Study guide: what makes a better binder for a DUF2690 domain protein

The target is a DUF2690 domain-containing protein from Micromonospora. Every structure and every outcome below is computed by a model, not measured in a laboratory.

Target sequence: MAATSGCGSVCDRKDPDTYYATVDGKTMRCNFIDVETPYSATYVELRYSPFCRTAWARQTGSFGWLSGVLVQSYNSNGTLRMTVDDTGSSGSWSLMVNDKGMTARACFYQYDTEWDYEAGNRRIMYCTARY

Starting binder sequence, the first current lead: QVTNKEIKEGGRAVFRFLREQMKKNPENKEFAKEILKILRNQGPLSDEIIREWIEAVERLLRYFPDENQSVLRKFLEILERYRRQ

The predicted pose of the binder on its target:
């Protein structure tokens, strides 16, 4: 796919499969056309939309309610920009982060107990390279 | 197919239900903690884990016959669909 202007920060925390992004006069879901999987790790894929220039994490195993996936966005200087997980997602994936002029990685996470879930204390376990 | 979203949302809703029951009546604490320990499993889902969870939810339905059971019944339905696939 030819390079687009991308969705920009408007797509941050939007669902790749239910949010309709408007980019260069076209309106479609980011999880629709020419979606790539640049990297994979244990139980997680990094997904990339060339249309939206967004990234998200897709889970590739079946786990209970204390596990999931997240995507981490990094600024061009290498600092962490934001972490977005699968809360509120329409499927087995994280919400999106903008990936235009930035990089992102996808990670699998687990909470050790329900109380760790309530406290927001999770372990980030398996992560992809940044794309 | 049953998605990780359904499993995740269902289990988290059951946790919230149990937390509220523990707040309402402290005598529910030991039973609720027992069930939560069963549902805490962290490994990849297997037929045995799903059967254990179904049994745990069935125990919850018997223990809380008068409480709003829609959360429990929904999770049971999700687990039963997962077992069949």
């Amino acid at each position: 796919m030819a390079a687009t202007s991308g969705c920009g920060s408007v797509c941050d925390r939007k669902d790749p499969d239910t949010y309709y992004a408007t980019v260069d006069g076209k309106t479609m879901r980011c999880n629709f056309i020419d979606v790539e999987t640049p990297y994979s790790a244990t139980y997680v894929e990094l997904r990339y939309s060339p249309f939206c220039r967004t990234a998200w994490a897709r889970q590739t195993g079946s786990f209970g309610w204390l596990s999931g996936v997240l995507v981490q966005s990094y600024n061009s200087n290498g600092t962490l920009r934001m972490t977005v997980d699968d809360t509120g997602s329409s499927g087995s994936w994280s919400l999106m982060v903008n990936d235009k002029g930035m990089t992102a990685r996808a990670c699998f996470y687990q909470y050790d107990t329900e109380w760790d879930y309530e406290a927001g204390n999770r372990r980030i376990m398996y992560c992809t390279a940044r794309y | 197919q049953v998605t990780n979203k359904e499993i995740k949302e269902g289990g988290r809703a059951v946790f919230r239900f149990l937390r509220e029951q523990m707040k309402k009546n402290p005598e529910n604490k030991e039973f609720a903690k027992e069930i939560l320990k069963i549902l805490r499993n962290q490994g990849p889902l297997s037929d045995e884990i799903i059967r254990e969870w179904i049994e745990a939810v069935e125990r919850l339905l018997r223990y809380f016959p008068d409480e709003n059971q829609s959360v429990l019944r929904k999770f049971l339905e999700i687990l039963e669909r997962y077992r069949r696939q």

1. Is binding to the target enhanced by the Lys8Ile/Arg12Phe/Phe15Asp/Met22Leu variant? Result: No, predicted binding is greatly diminished, and the starting design remains the current lead. All four positions lie on the binder's helix 1. Lys8 forms a salt bridge with the target's Asp86, Arg12 lies against its Trp65 and Tyr117, Phe15 fills a patch around Trp65 and Trp115, and Met22 also touches Trp115. The model cannot place the variant reliably, so its new contacts are unreadable. A likely factor is the acidic Asp15 arriving where an aromatic ring had met the target's Trp65, Trp115 and Glu118, but the four edits cannot be separated.

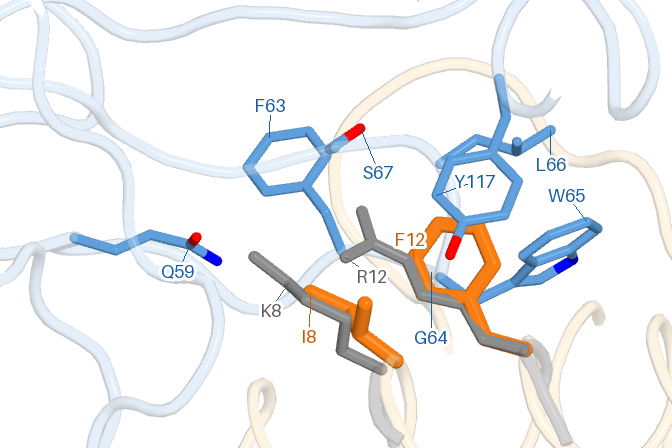
Close-up of Arg12Phe and Lys8Ile, with the variant laid onto the earlier design's pose; old side chains are gray, new ones orange, and target residues, including Trp65, Ser67 and Tyr117, blue. Here and below, any dashes link polar atoms that lie close in one sampled model; the text follows the consensus of the predictions, so the two can differ.

2. We would like to know whether the Asn25Arg/Tyr82Phe variant should be considered a downgrade from the current lead. Result: No, it is a predicted upgrade, and both edits are carried forward. Residue 25, in a loop, touches nothing on the target before or after. On helix 4, Tyr82 packs against the target's Ser62, and Phe82 does the same without its hydroxyl. Elsewhere, the binder's Lys8 gains a hydrogen bond to the target's Tyr109, while Arg12 loses one to the backbone of Trp65. These mixed shifts do not clearly explain the gain.

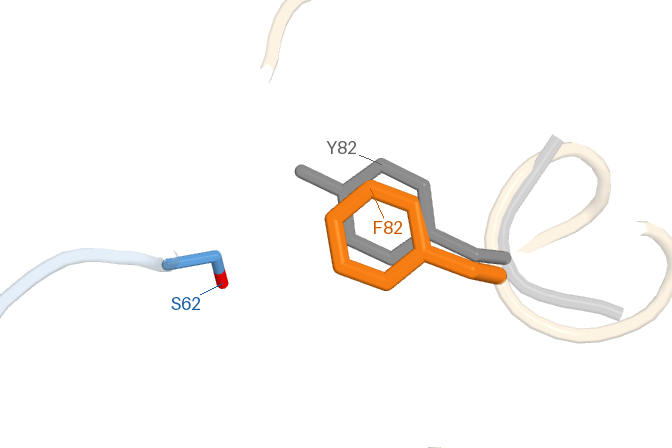
Close-up of Tyr82Phe beside the target's Ser62.

3. Tighter or looser binding after Asn4Gly/Lys5Gln? Result: Neither, really; predicted binding stays about level, and the edits are not kept. Both residues sit near the start of helix 1. Asn4 uses its side chain to hydrogen-bond the target's Gln59 and Ser92, and its backbone also bonds Ser92. Gly4 has no side chain to offer, so only the backbone bond survives. Lys5 packs on the target's Ser90 and Gly91; Gln5 instead pairs backbone to backbone with Gly91. That new pairing may offset some of what is lost at position 4.

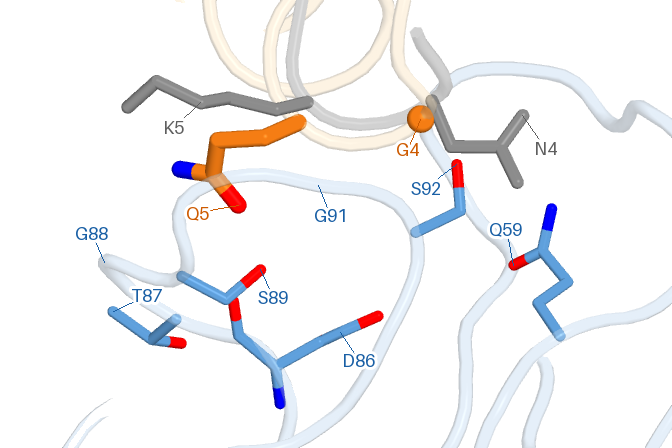
Close-up of Asn4Gly and Lys5Gln near the target's Gln59, Gly91 and Ser92.

4. Quick sanity check on Asn4Gln/Phe15Leu: gain, loss, or wash? Result: A wash, by prediction, so the current lead keeps Asn4 and Phe15. Gln4 still bonds the target's Gln59 and now reaches the backbone of Phe63, though the bonds to Ser92 disappear. Leu15 keeps the contacts with Trp65, Glu114, Tyr117 and Glu118 but gives up Trp115. Both replacements resemble the originals in character, one polar and one greasy, which probably helps them hold most of the same ground.

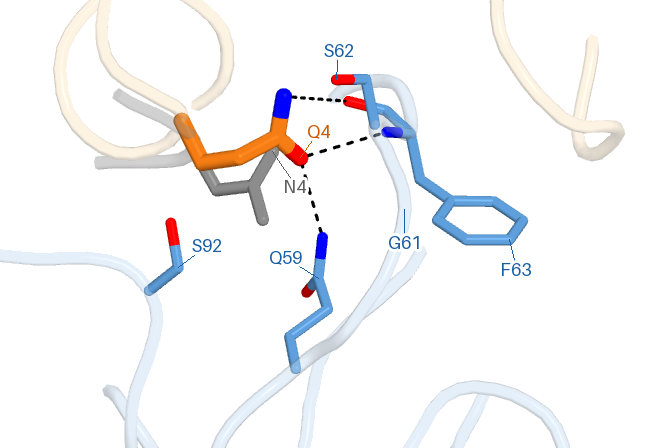
Close-up of Asn4Gln with the target's Gln59, Ser62, Phe63 and Ser92.

5. Would Ile7Leu/Phe82Val hurt how this binder sticks to the target? Result: Yes, it's predicted to hurt badly, and neither edit is kept. Ile7, on helix 1, packs on the target's Gly64; Leu7 only grazes the neighboring Phe63 and Trp65. On helix 4, Phe82 rests on Ser62, while the smaller Val82 makes no lasting contact. The binder's Met22 also loses its touch on Trp115. The lost packing fits the result, although its modest extent hardly accounts for so large a drop, and the two edits are not tested apart.

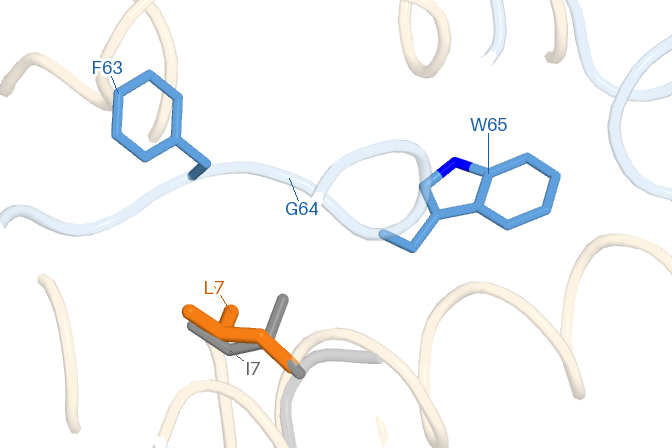
Close-up of Ile7Leu with the target's Phe63, Gly64 and Trp65.

6. Statement: Arg12Ala/Phe15Thr/Arg40Gln/Gln42Val would impair recognition of the target. True? Result: True, recognition is predicted to be strongly impaired, and the current lead stands. On helix 1, Arg12 and Phe15 cover the target's Trp65 and Tyr117. On helix 2, Arg40 forms a salt bridge with Glu114, and in the loop that follows, Gln42 hydrogen-bonds Gln110 and the backbone of Asp112. The variant has no dependable modelled pose. Its edits remove bulk, charge and polarity together, a plausible cause that cannot be assigned to one position.

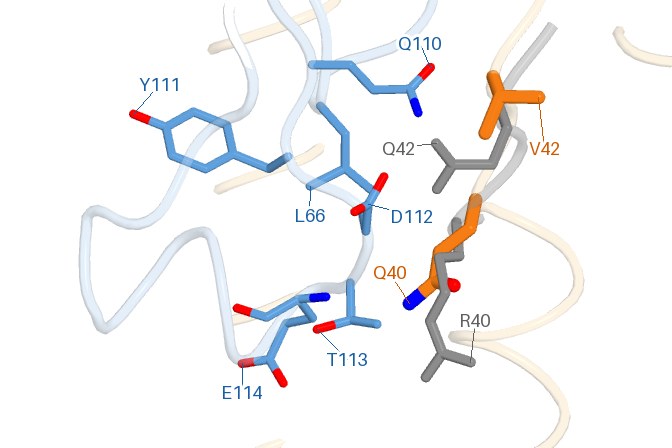
Close-up of Gln42Val and Arg40Gln near the target's Gln110, Asp112 and Glu114.

7. Is binding to the target enhanced by the Gly43Val/Pro44Met variant? Result: No, predicted binding is greatly diminished, and both loop residues stay as they were. Gly43 hardly meets the target, whereas Val43 packs on its Tyr43 and Phe108. Pro44 lies on the target's Tyr43 and Phe63, and Met44 keeps both while adding Gly61. Yet next door the binder's Gln42 loses its backbone bond to Gln110 and its side-chain bond to the backbone of Asp112. Added bulk in this loop may have displaced Gln42, so new greasy contacts come at a polar cost.

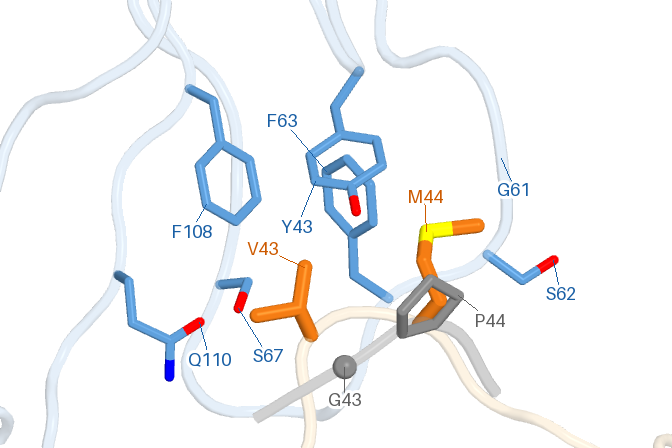
Close-up of Pro44Met and Gly43Val with the target's Tyr43, Phe63, Phe108 and Gln110.

8. Should the Gly11Tyr/Arg19Met/Leu36Phe/Phe82Gln variant be considered a downgrade from the current lead? Result: Yes, a large predicted downgrade, so nothing is carried forward. On helix 1, Gly11 sits close to the target's Trp65, and Arg19 forms a salt bridge with Glu118. Leu36, on helix 2, packs on Glu114, and Phe82, on helix 4, on Ser62. The model settles on no credible pose for the variant. Met19 cannot form a salt bridge, which may contribute, but the share owed to each of the four edits is unknown.

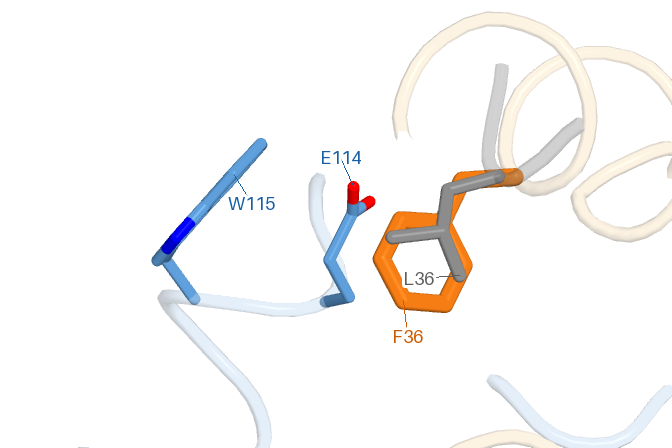
Close-up of Leu36Phe with the target's Glu114 and Trp115.

9. Tighter or looser binding after Leu39Val/Phe82His? Result: Looser, by prediction, and the current lead is unchanged. Residue 39, on helix 2, bonds the target's Trp65 through its backbone, and Val39 still does. His82 replaces the packing of Phe82 on Ser62 with a hydrogen bond to that same residue. The binder's Asn4 and Lys5 pick up small contacts, while Gln42 loses its bond to the backbone of Asp112. That lost polar contact may matter, but the contacts explain the decline only in part.

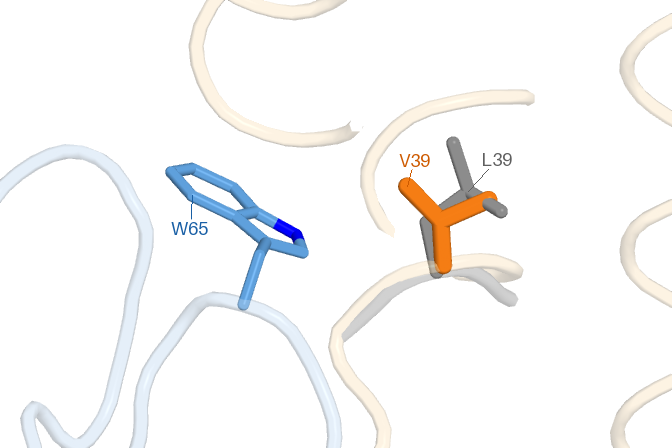
Close-up of Leu39Val with the target's Trp65.

10. Quick sanity check on Lys8Arg/Leu36Tyr/Pro44Trp/Phe82Tyr: gain, loss, or wash? Result: A large predicted loss, and all four edits are dropped. Lys8 has several partners on the target: a salt bridge with Asp86, hydrogen bonds to Tyr109 and the backbone of Ser67, and packing on Trp65. Leu36 rests on Glu114, Pro44 on Tyr43 and Phe63, and Phe82 on Ser62. No believable pose emerges for the variant. Arg8 keeps the positive charge, so charge alone does not explain the loss; the much larger Trp44 and Tyr36 may fit poorly.

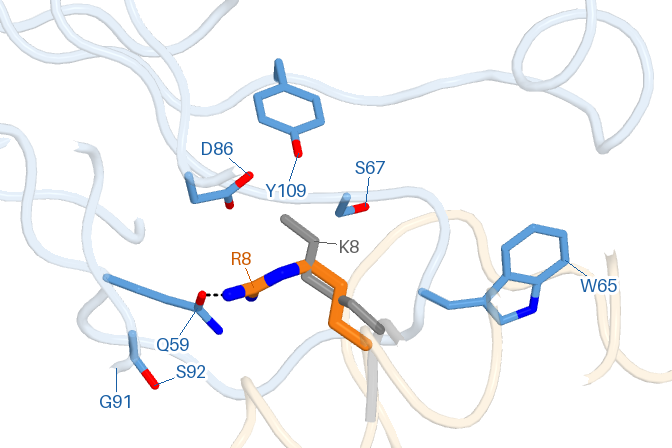
Close-up of Lys8Arg with the target's Trp65, Ser67, Asp86 and Tyr109.

11. Would Arg40Lys/Pro44Ile hurt how this binder sticks to the target? Result: Yes, it's predicted to hurt, and the current lead retains Arg40 and Pro44. Arg40 packs on the target's Leu66 and Thr113 and forms a salt bridge with Glu114. Lys40 keeps Thr113 and bonds the backbone of Asp112, but loses the salt bridge and Leu66. Ile44 touches Tyr43 and Phe63 just as Pro44 did. The missing salt bridge is a reasonable suspect, even though both residues at position 40 are positively charged.

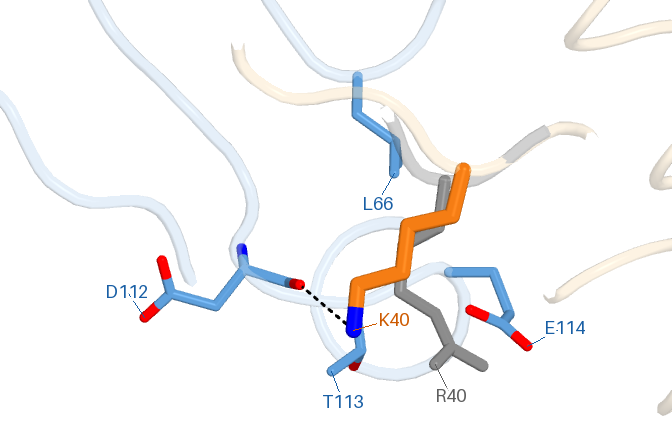
Close-up of Arg40Lys with the target's Leu66, Asp112, Thr113 and Glu114.

12. Statement: Ile7Arg/Arg12Leu would impair recognition of the target. True? Result: True, recognition is predicted to be impaired, so both edits are set aside. Arg7 trades the packing of Ile7 on the target's Gly64 for a hydrogen bond to the backbone of Phe63. Leu12 still lies on Trp65 and Tyr117, as Arg12 did. Losses appear nearby on helix 1: Asn4 gives up its backbone bond to Ser92, Lys5 leaves Ser90, and Phe15 leaves Tyr117. A slight shift of the helix could account for these, but which edit would cause it is unclear.

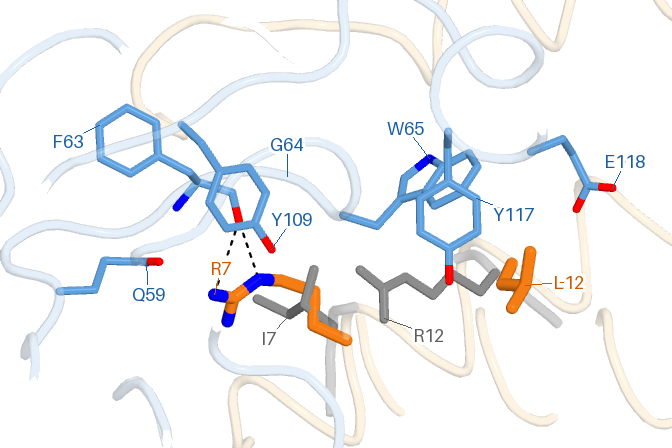
Close-up of Ile7Arg and Arg12Leu with the target's Phe63, Gly64, Trp65 and Tyr117.

13. Is binding to the target enhanced by the Leu36Phe/Leu39Val/Arg40Leu/Gln42Arg variant? Result: No, predicted binding is greatly diminished, and the current lead holds. Phe36 keeps the target's Glu114 and adds Trp115, but the other three positions weaken. Val39 loses its backbone bond to Trp65, Leu40 loses the salt bridge with Glu114, and Arg42 keeps only a backbone bond to Gln110 and packing on Asp112. Leu40 is uncharged, so it cannot pair with Glu114, which probably accounts for part of the loss.

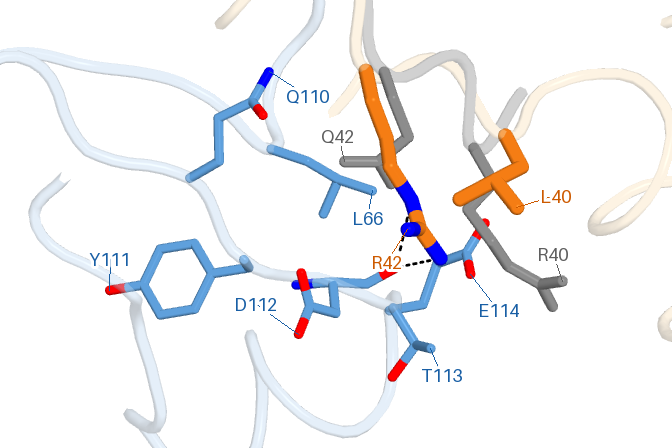
Close-up of Gln42Arg and Arg40Leu with the target's Gln110, Asp112 and Glu114.

14. We would like to know whether the Arg12Lys/Arg19Lys variant should be considered a downgrade from the current lead. Result: No, a predicted upgrade, and both lysines join the current lead. Lys12 packs on the target's Trp65 and Tyr117 as Arg12 did. Lys19 preserves the salt bridge with Glu118 and adds contact with Trp115. Asn4 shifts from Ser92 toward Ser62 and the backbone of Phe63, while Ile7 lets go of Gly64. Keeping the positive charge at both positions probably helps preserve the existing contacts; the source of the improvement is less certain.

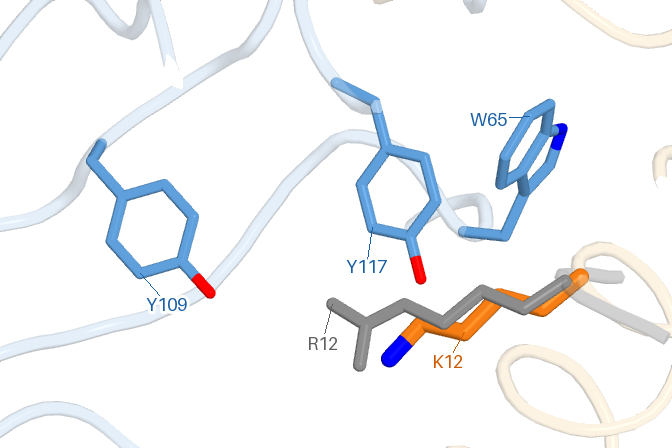
Close-up of Arg12Lys with the target's Trp65, Tyr109 and Tyr117.

15. Tighter or looser binding after Leu39Val/Leu45Glu? Result: Much looser, by prediction, and neither edit is kept. Val39 retains the backbone bond to the target's Trp65. In the loop, Leu45 packs on Ser62 and Phe63 and pairs backbone to backbone with Ser62. Glu45 loses that pairing, though its side chain bonds the backbone of Ser62. Lys8 regains a salt bridge with Asp86, but Gln42 loses its backbone bond to Gln110. A charged side chain is probably a poor substitute for leucine beside Phe63.

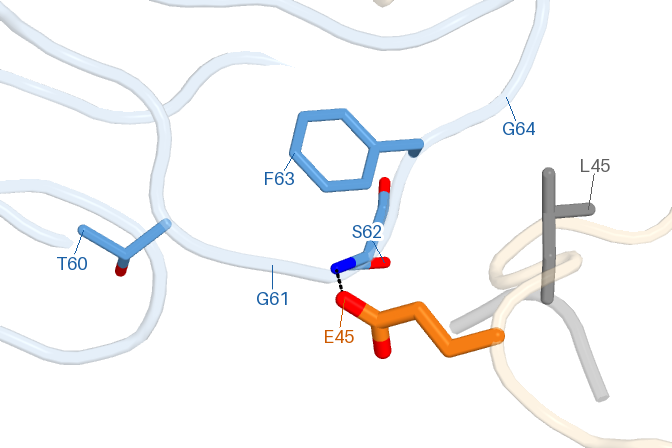
Close-up of Leu45Glu with the target's Gly61, Ser62 and Phe63.

16. Quick sanity check on Lys12Glu/Arg40Lys: gain, loss, or wash? Result: A large predicted loss, so the current lead keeps Lys12 and Arg40. Glu12 still packs on the target's Trp65 and Tyr117 and even hydrogen-bonds Tyr117, so the contacts do not show why reversing its charge would hurt. Lys40 is more telling: it merely skims the target and no longer forms the salt bridge with Glu114. That loss probably contributes, though the variant does not isolate it.

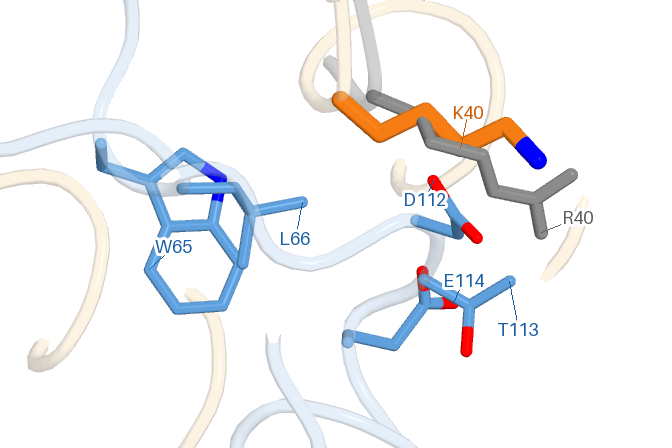
Close-up of Arg40Lys with the target's Trp65, Leu66, Thr113 and Glu114.

17. Would Asn4Leu/Leu39Pro hurt how this binder sticks to the target? Result: Yes, it's predicted to hurt a great deal, and both edits are rejected. Asn4 hydrogen-bonds the target's Gln59 and the backbone of Phe63; Leu4 retains only packing on Ser62. Pro39 loses the backbone bond to Trp65 and all steady contact. Leucine's side chain cannot hydrogen-bond, which explains the polar loss at position 4, but how much of the decline belongs to each edit remains open.

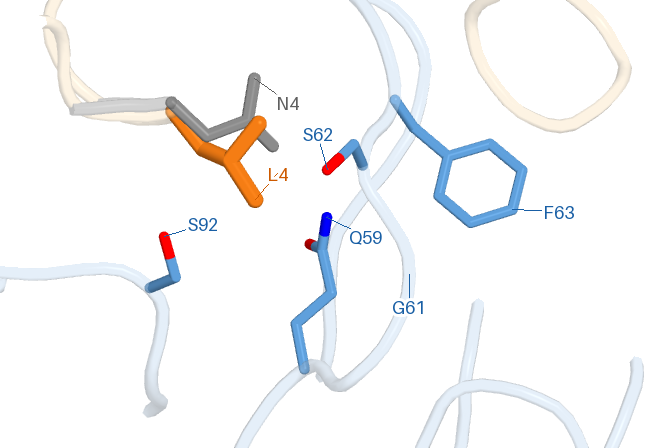
Close-up of Asn4Leu with the target's Gln59, Ser62, Phe63 and Ser92.

18. Statement: Gly11Gln/Ile35Val/Arg62Glu/Ile78Leu would impair recognition of the target. True? Result: Not true; recognition is predicted to improve, and all four edits are carried forward. Gly11, on helix 1, barely reaches the target's Trp65. Gln11 packs on Gly64 and Trp65 and bonds the backbone of Trp65. Residues 35, 62 and 78, on helices 2, 3 and 4, make no steady contact before or after. Lys12 gains a hydrogen bond to Tyr117, while Leu39 loses its backbone bond to Trp65. Glutamine's added polar side chain is a likely contributor, but the other edits could also matter.

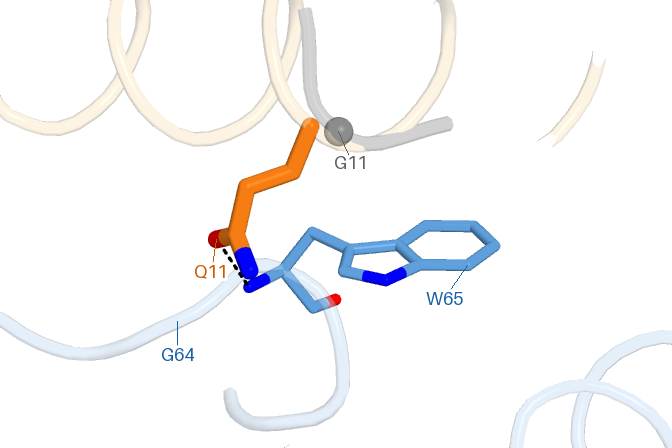
Close-up of Gly11Gln with the target's Gly64 and Trp65.

This last variant is the best design overall, predicted to bind far better than the start. It combines Gly11Gln, Arg12Lys, Arg19Lys, Asn25Arg, Ile35Val, Arg62Glu, Ile78Leu and Tyr82Phe.

Final binder sequence: QVTNKEIKEGQKAVFRFLKEQMKKRPENKEFAKEVLKILRNQGPLSDEIIREWIEAVERLLEYFPDENQSVLRKFLELLERFRRQ

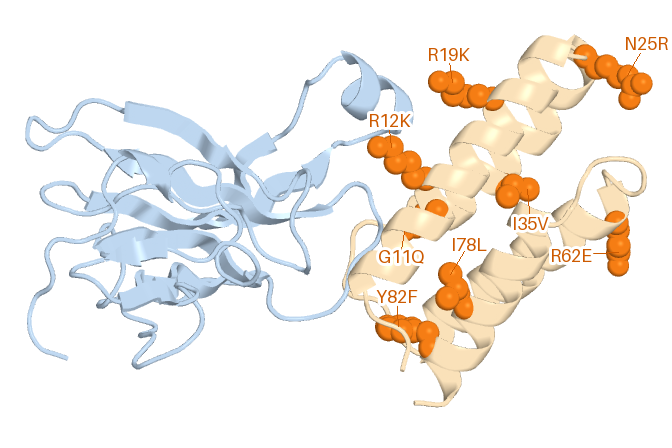
The whole final complex, with the target pale blue, the binder pale orange, and the side chains that differ from the start shown as orange spheres.

What does this target want from a binder? The predictions favor a helix 1 that mixes polar, positive and greasy side chains. Position 4 suits a small polar residue that can reach the target's Gln59 and Phe63 backbone; Gly and Gln there were predicted to be neutral in company, while Leu came with a large loss. Position 11 appears to welcome Gln against Trp65. Lysine looks suitable at 12 and 19, the latter pairing with Glu118. Position 15 calls for a greasy side chain among Trp65, Glu114 and Trp115: Phe serves, Leu seems tolerable, and variants with Asp or Thr fared badly.

On helix 2 and the loop after it, Arg40 is best left to pair with Glu114, since every variant that changed it was predicted to be worse, including two with Lys. Gln42 deserves protection for its bonds around Gln110 and Asp112, as do the compact Pro44 and greasy Leu45 near Phe63.

What should be avoided? The predictions warn against acidic residues at 12, 15 and 45, added bulk at 43 and 44, and changes to Ile7 or Lys8. Most of these edits were tested in company, so each is a caution and not a proven rule.